How does a small protein grip a β-sheet surface that mixes oily side chains with charged ones? It has to cover the nonpolar patches without stranding the charges beside them, and it can also offer hydrogen bonds to exposed backbone. The target here is acetyl-CoA carboxylase from Secundilactobacillus, possibly just one domain of it, and the binder is a 73-residue minibinder. Every structure and every effect on binding described here is computed, not measured.

Target sequence: MLAETKALKTQYDHYFLREYRFRYWLLVVDNHFFDRYYFFLEKQKQGTQLLHSHELLALEHDPEKYQRVLAELKQFSKLRIQYRNTHQLVHPTKDIKNDRVHGHG

Starting binder: DSEILRVQLEIERVDPEKGKQLITYDLFINKKTNEVQVTKDIENLDKGTSIESSKIIQYSQLPDFLKEAVKQV

Backbone model:
């Protein structure tokens, strides 16, 4: 287990405390604004608008290390993993927003 | 020793022309620089379309309702 994964697991064990009516999942963000892979534990009480996120790891943009950390994370967590990539959001789309069709048929 | 404070706020509203909307504000607050990546996603639930935009601003430039959401975490 990489030192980075051990650090991630320490934070995961600290924050993943099951609470009544809370939903839990993981969020992995390839963030091109701050040039990091971020790993978060997400939790939200059912029926509320505010999402609580706890940063588990901030990782340098090293694809090989990223893949290994991700694989090792999946060995100790069965939570659903949501992925986000901000690459398209840092491109020169100044004040112009792009419409997107959600993927139905 | 986290680098980022992340806050997400979801708001449902009904637009007179576009119907049901889900608006999501996703904030990445860099605690070292006080820069905030603000992502706003407007999903038109009845039409199945969405618009997403993102920018970097200083924390002091956040609208008050977003600063209030940050205080709740």
């Amino acid at each position: 287990m990489l030192a980075e994964t051990k650090a991630l697991k320490t934070q995961y064990d600290h924050y993943f405390l099951r609470e009544y009516r809370f939903r839990y999942w993981l969020l992995v963000v390839d963030n091109h604004f701050f040039d990091r892979y971020y790993f978060f534990l997400e939790k939200q009480k059912q029926g509320t608008q505010l999402l609580h996120s706890h940063e588990l790891l901030a990782l340098e943009h090293d694809p090989e290390k990223y893949q290994r950390v991700l694989a090792e994370l999946k060995q100790f967590s069965k939570l659903r993993i949501q992925y986000r990539n901000t690459h398209q959001l840092v491109h020169p789309t100044k004040d112009i927003k792009n419409d997107r069709v959600h993927g139905h048929g | 020793d986290s680098e980022i404070l992340r806050v997400q706020l979801e708001i449902e509203r009904v637009d007179p022309e576009k119907g049901k909307q889900l608006i999501t504000y996703d904030l990445f607050i860099n605690k070292k620089t006080n820069e905030v990546q603000v992502t706003k996603d407007i999903e038109n639930l009845d039409k199945g379309t969405s618009i997403e935009s993102s920018k970097i601003i200083q924390y002091s430039q956040l609208p008050d309702f977003l600063k209030e959401a940050v205080k709740q975490v």

Each design is made from, and compared with, the best one so far, called the parent. Edited residues always belong to the binder, and the partners they touch belong to the target.

Design 1 combines E10Q, Q37T, T49Q and S53E. In the parent, E10 pairs its backbone with target Q49, while Q37 hydrogen-bonds to N31 and rests against F33 and F34. T49 grazes R100 and H102, and S53 has no regular partner. The design is predicted to bind worse, and its placement is uncertain. Threonine may be too short to reach N31, though any of the edits could be responsible.

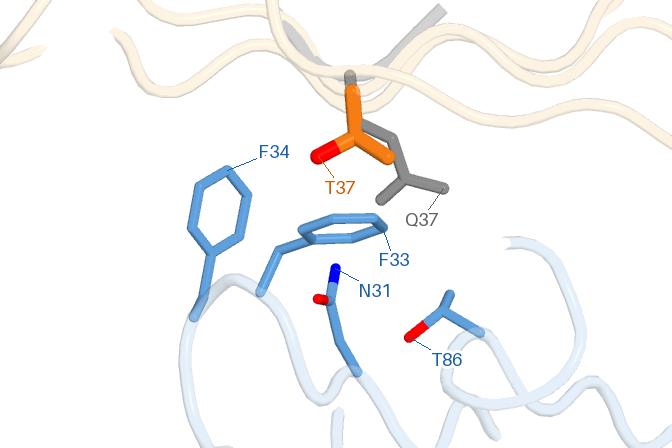
Q37T near target N31, F33 and F34, with the old side chain gray, the new one orange and target residues blue. In every panel, a dashed line is a polar contact in that particular model; some don't hold up in repeat predictions, and the text doesn't count them.

Design 2 carries E3P, I4M, F28W and E52D. E3 forms a salt bridge with target R36 and hydrogen bonds with Y38 and E55. I4 nestles among F34, Y38 and F40, F28 lies against V29 and F40, and E52 pairs with R84 and R100. The result is a predicted loss, with no reliable binding geometry. Proline removes a charge and a backbone NH, which is one plausible cost among several.

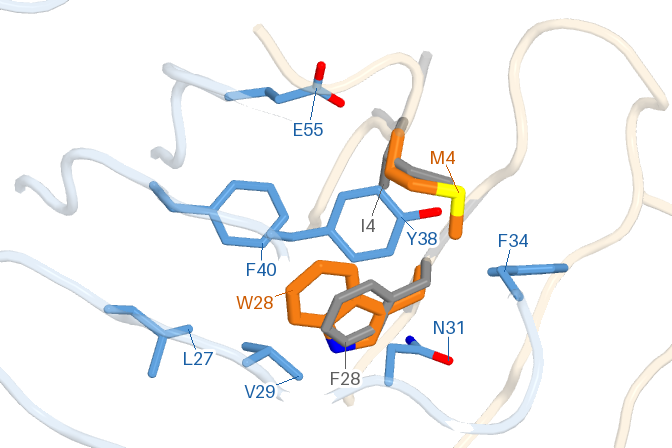
F28W and I4M laid onto the parent's pose, near target V29, F34, Y38 and F40.

Design 3 makes L9V, Q37E, G48E and I56K. L9 touches target Q49, Q37 bonds to N31, G48 pairs its backbone with H102, and I56 leans on F33. These edits are predicted to impair binding, and no trustworthy complex emerges. Putting charges at 37 and 56, beside aromatic rings, may carry an unrepaid cost in shedding water.

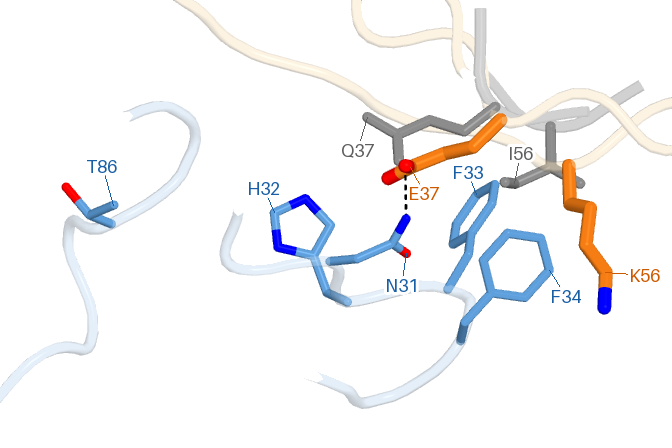
Q37E and I56K near target N31, F33 and F34.

Design 4 brings E3V, Q8M, E35Y and Q72E. E3 holds target R36 and Y38, and Q8 meets L51 through backbone pairing and packing. E35 and Q72 only brush F34 and L50, respectively. Binding is predicted to be worse, with the pose unresolved. Valine cannot keep the salt bridge to R36, a possible but untested cause.

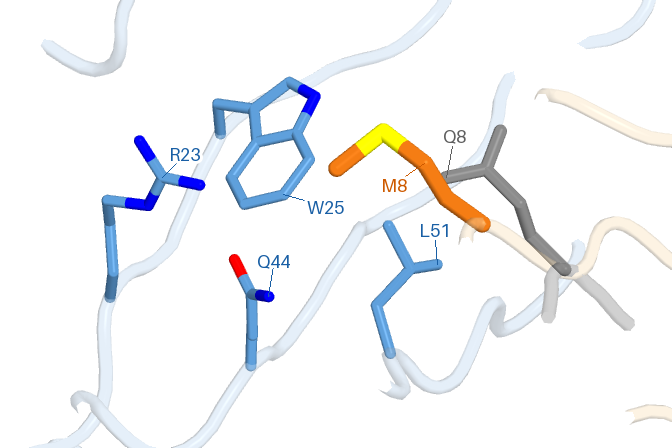
Q8M near target W25, Q44 and L51.

Design 5 has a single edit, N30Y, where the binder's second strand touches target F34. It is predicted to impair binding, leaving no dependable pose. An aromatic neighbor for phenylalanine seems reasonable, and the contacts do not explain the result.

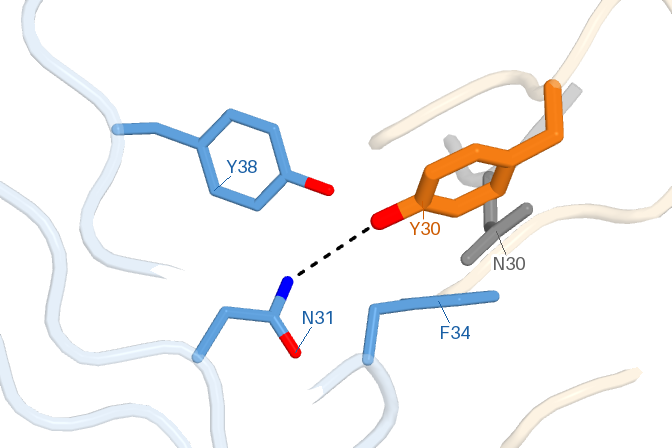
N30Y near target N31, F34 and Y38.

Design 6 combines E3R, E10Q, Q37N and I51E. The old residues engage target R36 and Y38 (E3), Q49 (E10), N31 (Q37) and K97 (I51). This is a predicted loss, and the binder's position is unclear. Arginine at 3 would face the like charge of R36, a likely liability. The starting binder remains the parent.

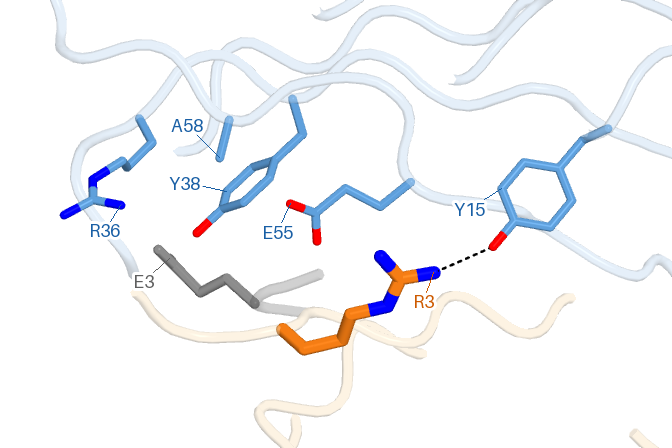
E3R near target R36, Y38 and E55.

Design 7 makes Q8E, E10N, S54I and I56L. Q8 and E10 pair the first strand with target L51 and Q49. On the fourth strand, S54 touches F33 and L89, and I56 touches F33. The design is predicted to bind better, and all four edits carry forward. The backbone pairing survives, and E8 adds a salt bridge to R84. I54 contacts F33 and I96, L56 reaches both F33 and F34, and the binder's unedited D41 now meets R100. Charge pairing and fuller cover of the phenylalanines may both help, but their shares cannot be separated.

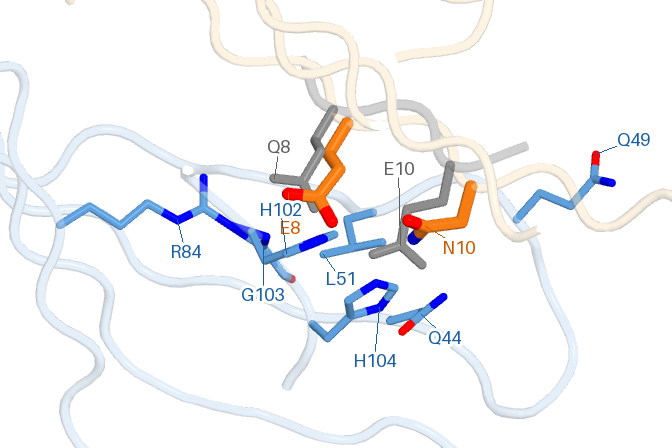
Q8E and E10N near target Q49, L51 and R84.

Design 8 carries R6W, E8V, F28Y and D41K. R6 lies across target L27, F40 and S53 and forms a salt bridge with E42. E8 pairs with R84, F28 covers V29 and F40, and D41 engages R100 and H102. A large loss is predicted, without a credible pose. The edits remove the charges behind the salt bridges to E42, R84 and R100, which probably contributes.

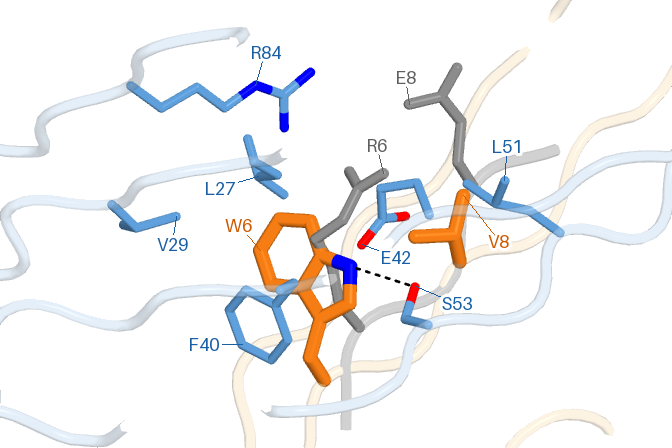
R6W and E8V near target F40, E42, L51 and R84.

Design 9 tests I4M alone. I4 sits among target F34, Y38 and F40, with a backbone hydrogen bond to E55. The design is predicted to bind far worse and has no well-defined placement. Methionine is also nonpolar, but longer and unbranched, so its shape may fit poorly among this parent's side chains.

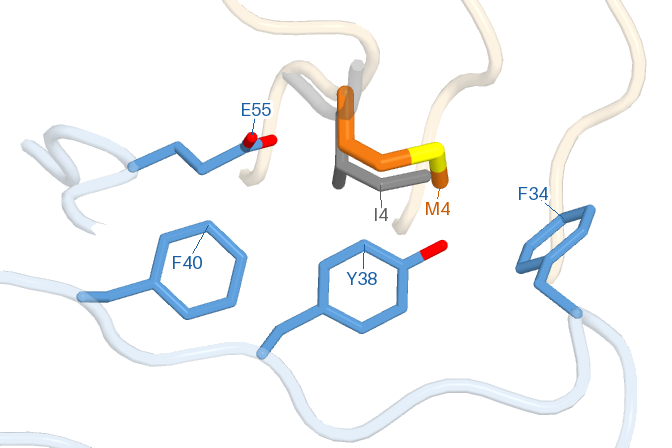
I4M near target F34, Y38, F40 and E55.

Design 10 combines I4L, E8I, N30D and Q72E. I4 occupies the target's aromatic cluster, E8 contacts L51 and R84, N30 touches F34, and Q72 skims L50. Together the edits are predicted to impair binding severely, and the geometry is uncertain. Losing the glutamate at 8 or placing an acid against F34 could each be costly.

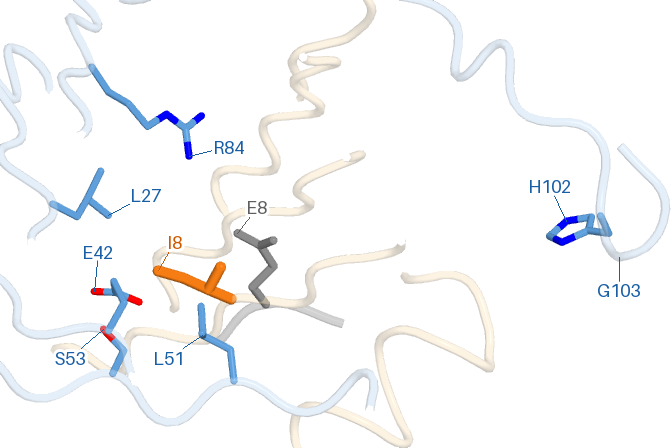
E8I near target E42, L51 and R84.

Design 11 makes E8D, I11D, K55L and L56I. E8 reaches target R84 and L56 covers F33 and F34, whereas I11 hardly meets Q49 and K55 has no consistent partner. The predicted loss is large, again with no reliable pose. Aspartate keeps the charge at 8 but shortens its reach, and 56 reverts to isoleucine, which had touched only F33. Either might matter.

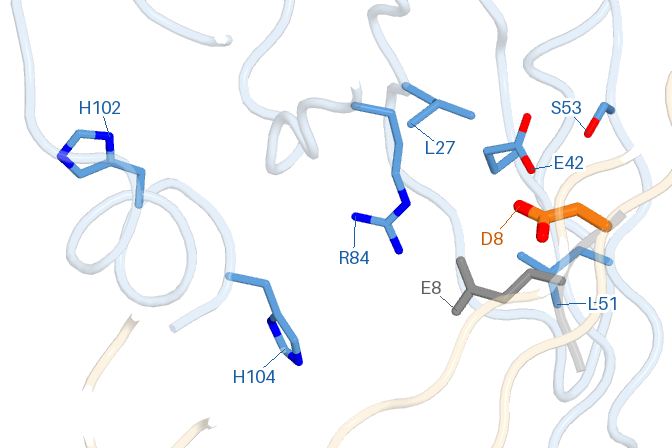
E8D near target E42, L51 and R84.

Design 12 brings I4M, I23V, T24I and F28M. I4 and F28 share target F40, with I4 also on F34 and Y38 and F28 on V29. I23 has no lasting contact, and T24 grazes H102. The design is predicted to improve binding and becomes the parent, with all four edits. The pose shifts: M4 keeps the partners of I4, M28 lies against Y38 and F40, and V23 and I24 make no regular contact. The binder's L9 gains L50, while D41 leaves R100.

Recall that I4M alone was a large predicted loss on the same parent. Its companions therefore change its effect. Perhaps replacing the rigid ring at 28 lets both methionines settle around F40, although the edits at 23 and 24 could also contribute.

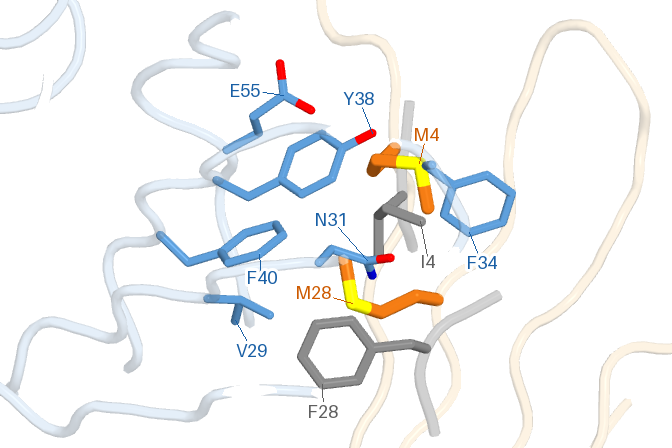
I4M and F28M near target V29, F34, Y38 and F40.

Design 13 is I51K, at a fourth-strand position that now has no stable partner. Predicted binding is essentially unchanged, so the parent stays. K51 finds no partner either, which probably explains the tolerance, although binder I24 and D41 pick up contacts with target H102 and R100, respectively.

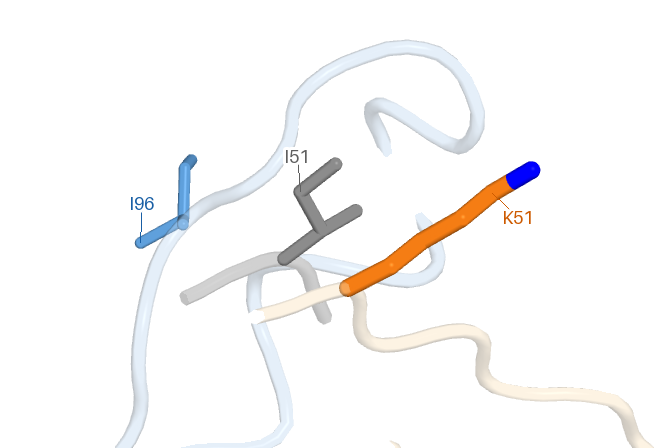
I51K near target I96.

Design 14 carries S2Y, R6T, Q37I and I51L. S2 touches target E55, R6 spans L27, F40 and S53 to pair with E42, Q37 meets N31 and F33, and I51 is unengaged. It is predicted to bind much worse, with no convincing complex. Threonine lacks arginine's length and charge, and isoleucine's side chain cannot hydrogen-bond to N31, so both are suspects.

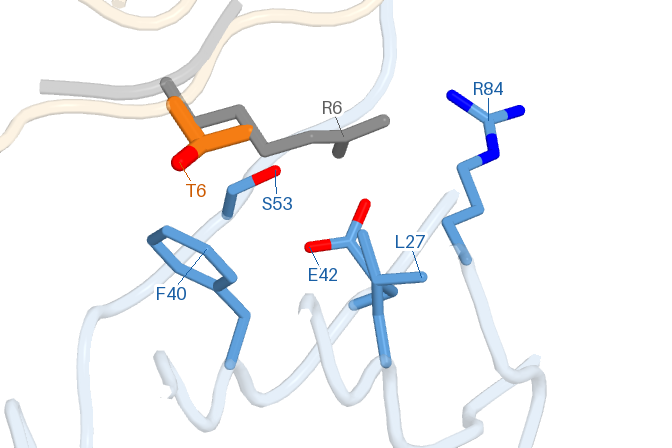
R6T laid onto the parent's pose, near target L27, F40, E42 and S53.

Design 15 makes N30Y on the current parent, where N30 still touches target F34. The outcome is a predicted gain, and the edit is kept. Y30 has the same partner, and its ring may cover F34 more fully. Since this very edit was a predicted loss in the starting binder, any such benefit seems to depend on the intervening edits, perhaps the nearby methionines or the shifted pose.

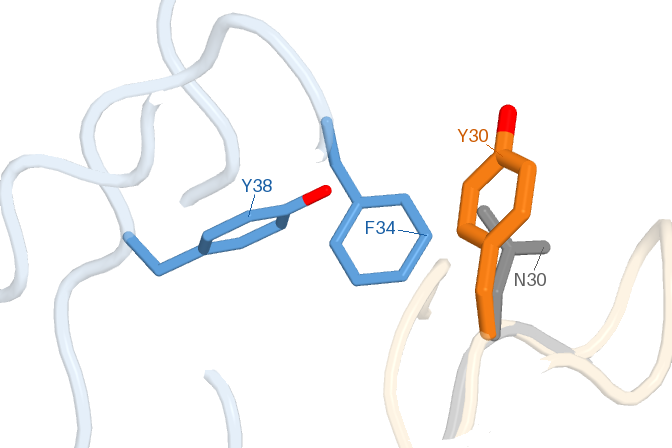
N30Y near target F34 and Y38, with the old binder laid onto the new pose.

Design 16 is E8R. In this parent, E8 still pairs with and presses against target L51, but it lies near the like-charged E42 and no longer bridges to R84. The reversal is predicted to impair binding greatly, and the pose becomes uncertain. Relieving the apparent repulsion is evidently not enough. With target R84 and R100 in the area, a bulky cation may be less welcome than the acid.

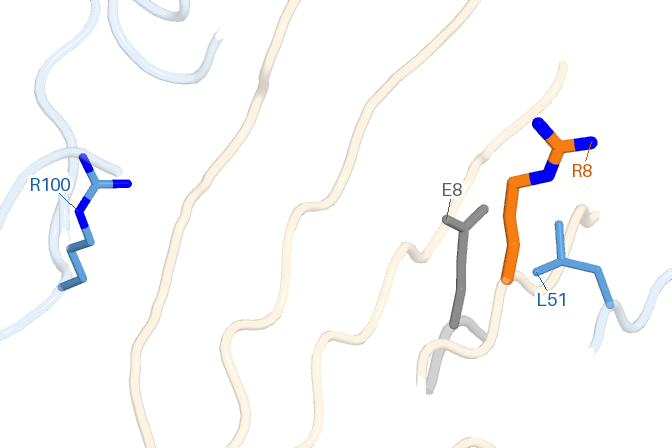
E8R near target L51 and R100.

Design 17 makes K20R, at a second-strand position with no persistent target contact. Binding is predicted to stay about the same, and the edit is not kept. R20 also stays clear of the target, as suits a neutral exchange of one positive charge for another.

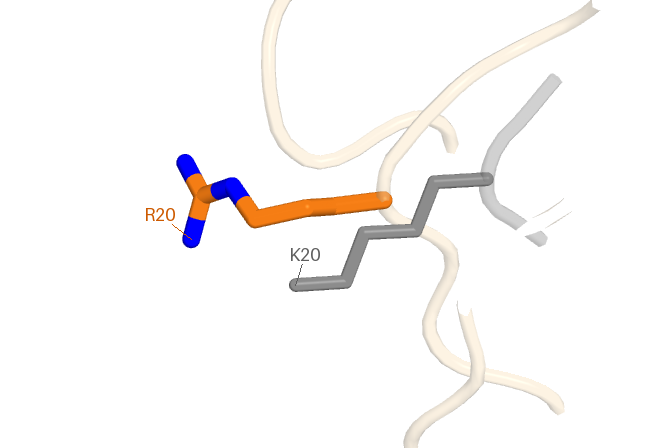
K20R, with no target residue close enough to be drawn.

Design 18 combines E3D, E8M, L9I and E52M. E3 engages target R36, Y38, E55 and A58, E8 and L9 lie along L51 and Q49, and E52 forms a salt bridge with R84. A large predicted loss follows, with no secure placement. Removing two acids and shortening a third plausibly weakens the match to the target's arginines.

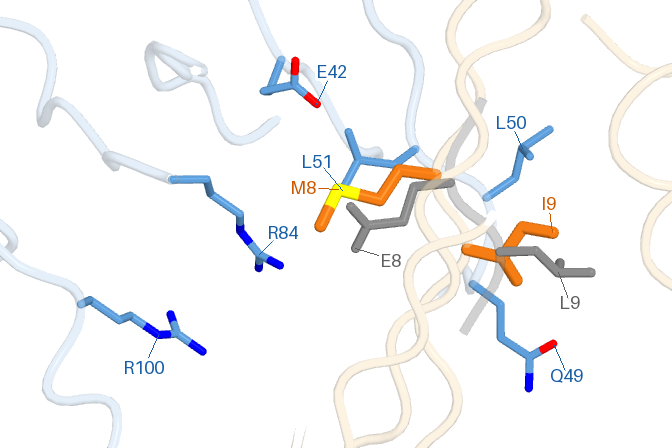
E8M and L9I near target Q49, L50, L51 and R84.

The best overall is design 15, which carries I4M, Q8E, E10N, I23V, T24I, F28M, N30Y, S54I and I56L. It is predicted to bind far better than the starting binder, and its modelled interface is well defined.

Final binder: DSEMLRVELNIERVDPEKGKQLVIYDLMIYKKTNEVQVTKDIENLDKGTSIESIKLIQYSQLPDFLKEAVKQV

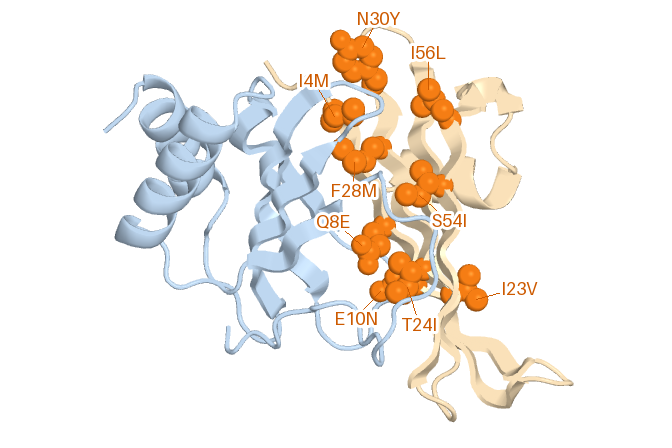
The final complex, with the target pale blue, the binder pale orange and side chains that differ from the start as orange spheres.

What does this target want? The predictions favor nonpolar cover for its exposed aromatic rings: binder M4 and M28 around Y38 and F40, Y30 against F34, and I54 and L56 over F33. These choices depend on context, since I4M and N30Y were each predicted losses when made alone in earlier parents.

Around that patch, the predictions favor keeping the polar pairs: binder E3 with target R36 and Y38, R6 with E42, D26 and E52 with R84, and Q37 with N31. The evidence is weaker here, because D26 was never edited and the others changed only in groups. The first strand should keep its backbone pairing with L51 and Q49, with glutamate the favored residue at 8. Positions 20 and 51 tolerate the basic residues tried.

The changes to avoid are a positive charge at 8 and, more tentatively, shortening or neutralizing the polar anchors or putting charges against F33 and F34.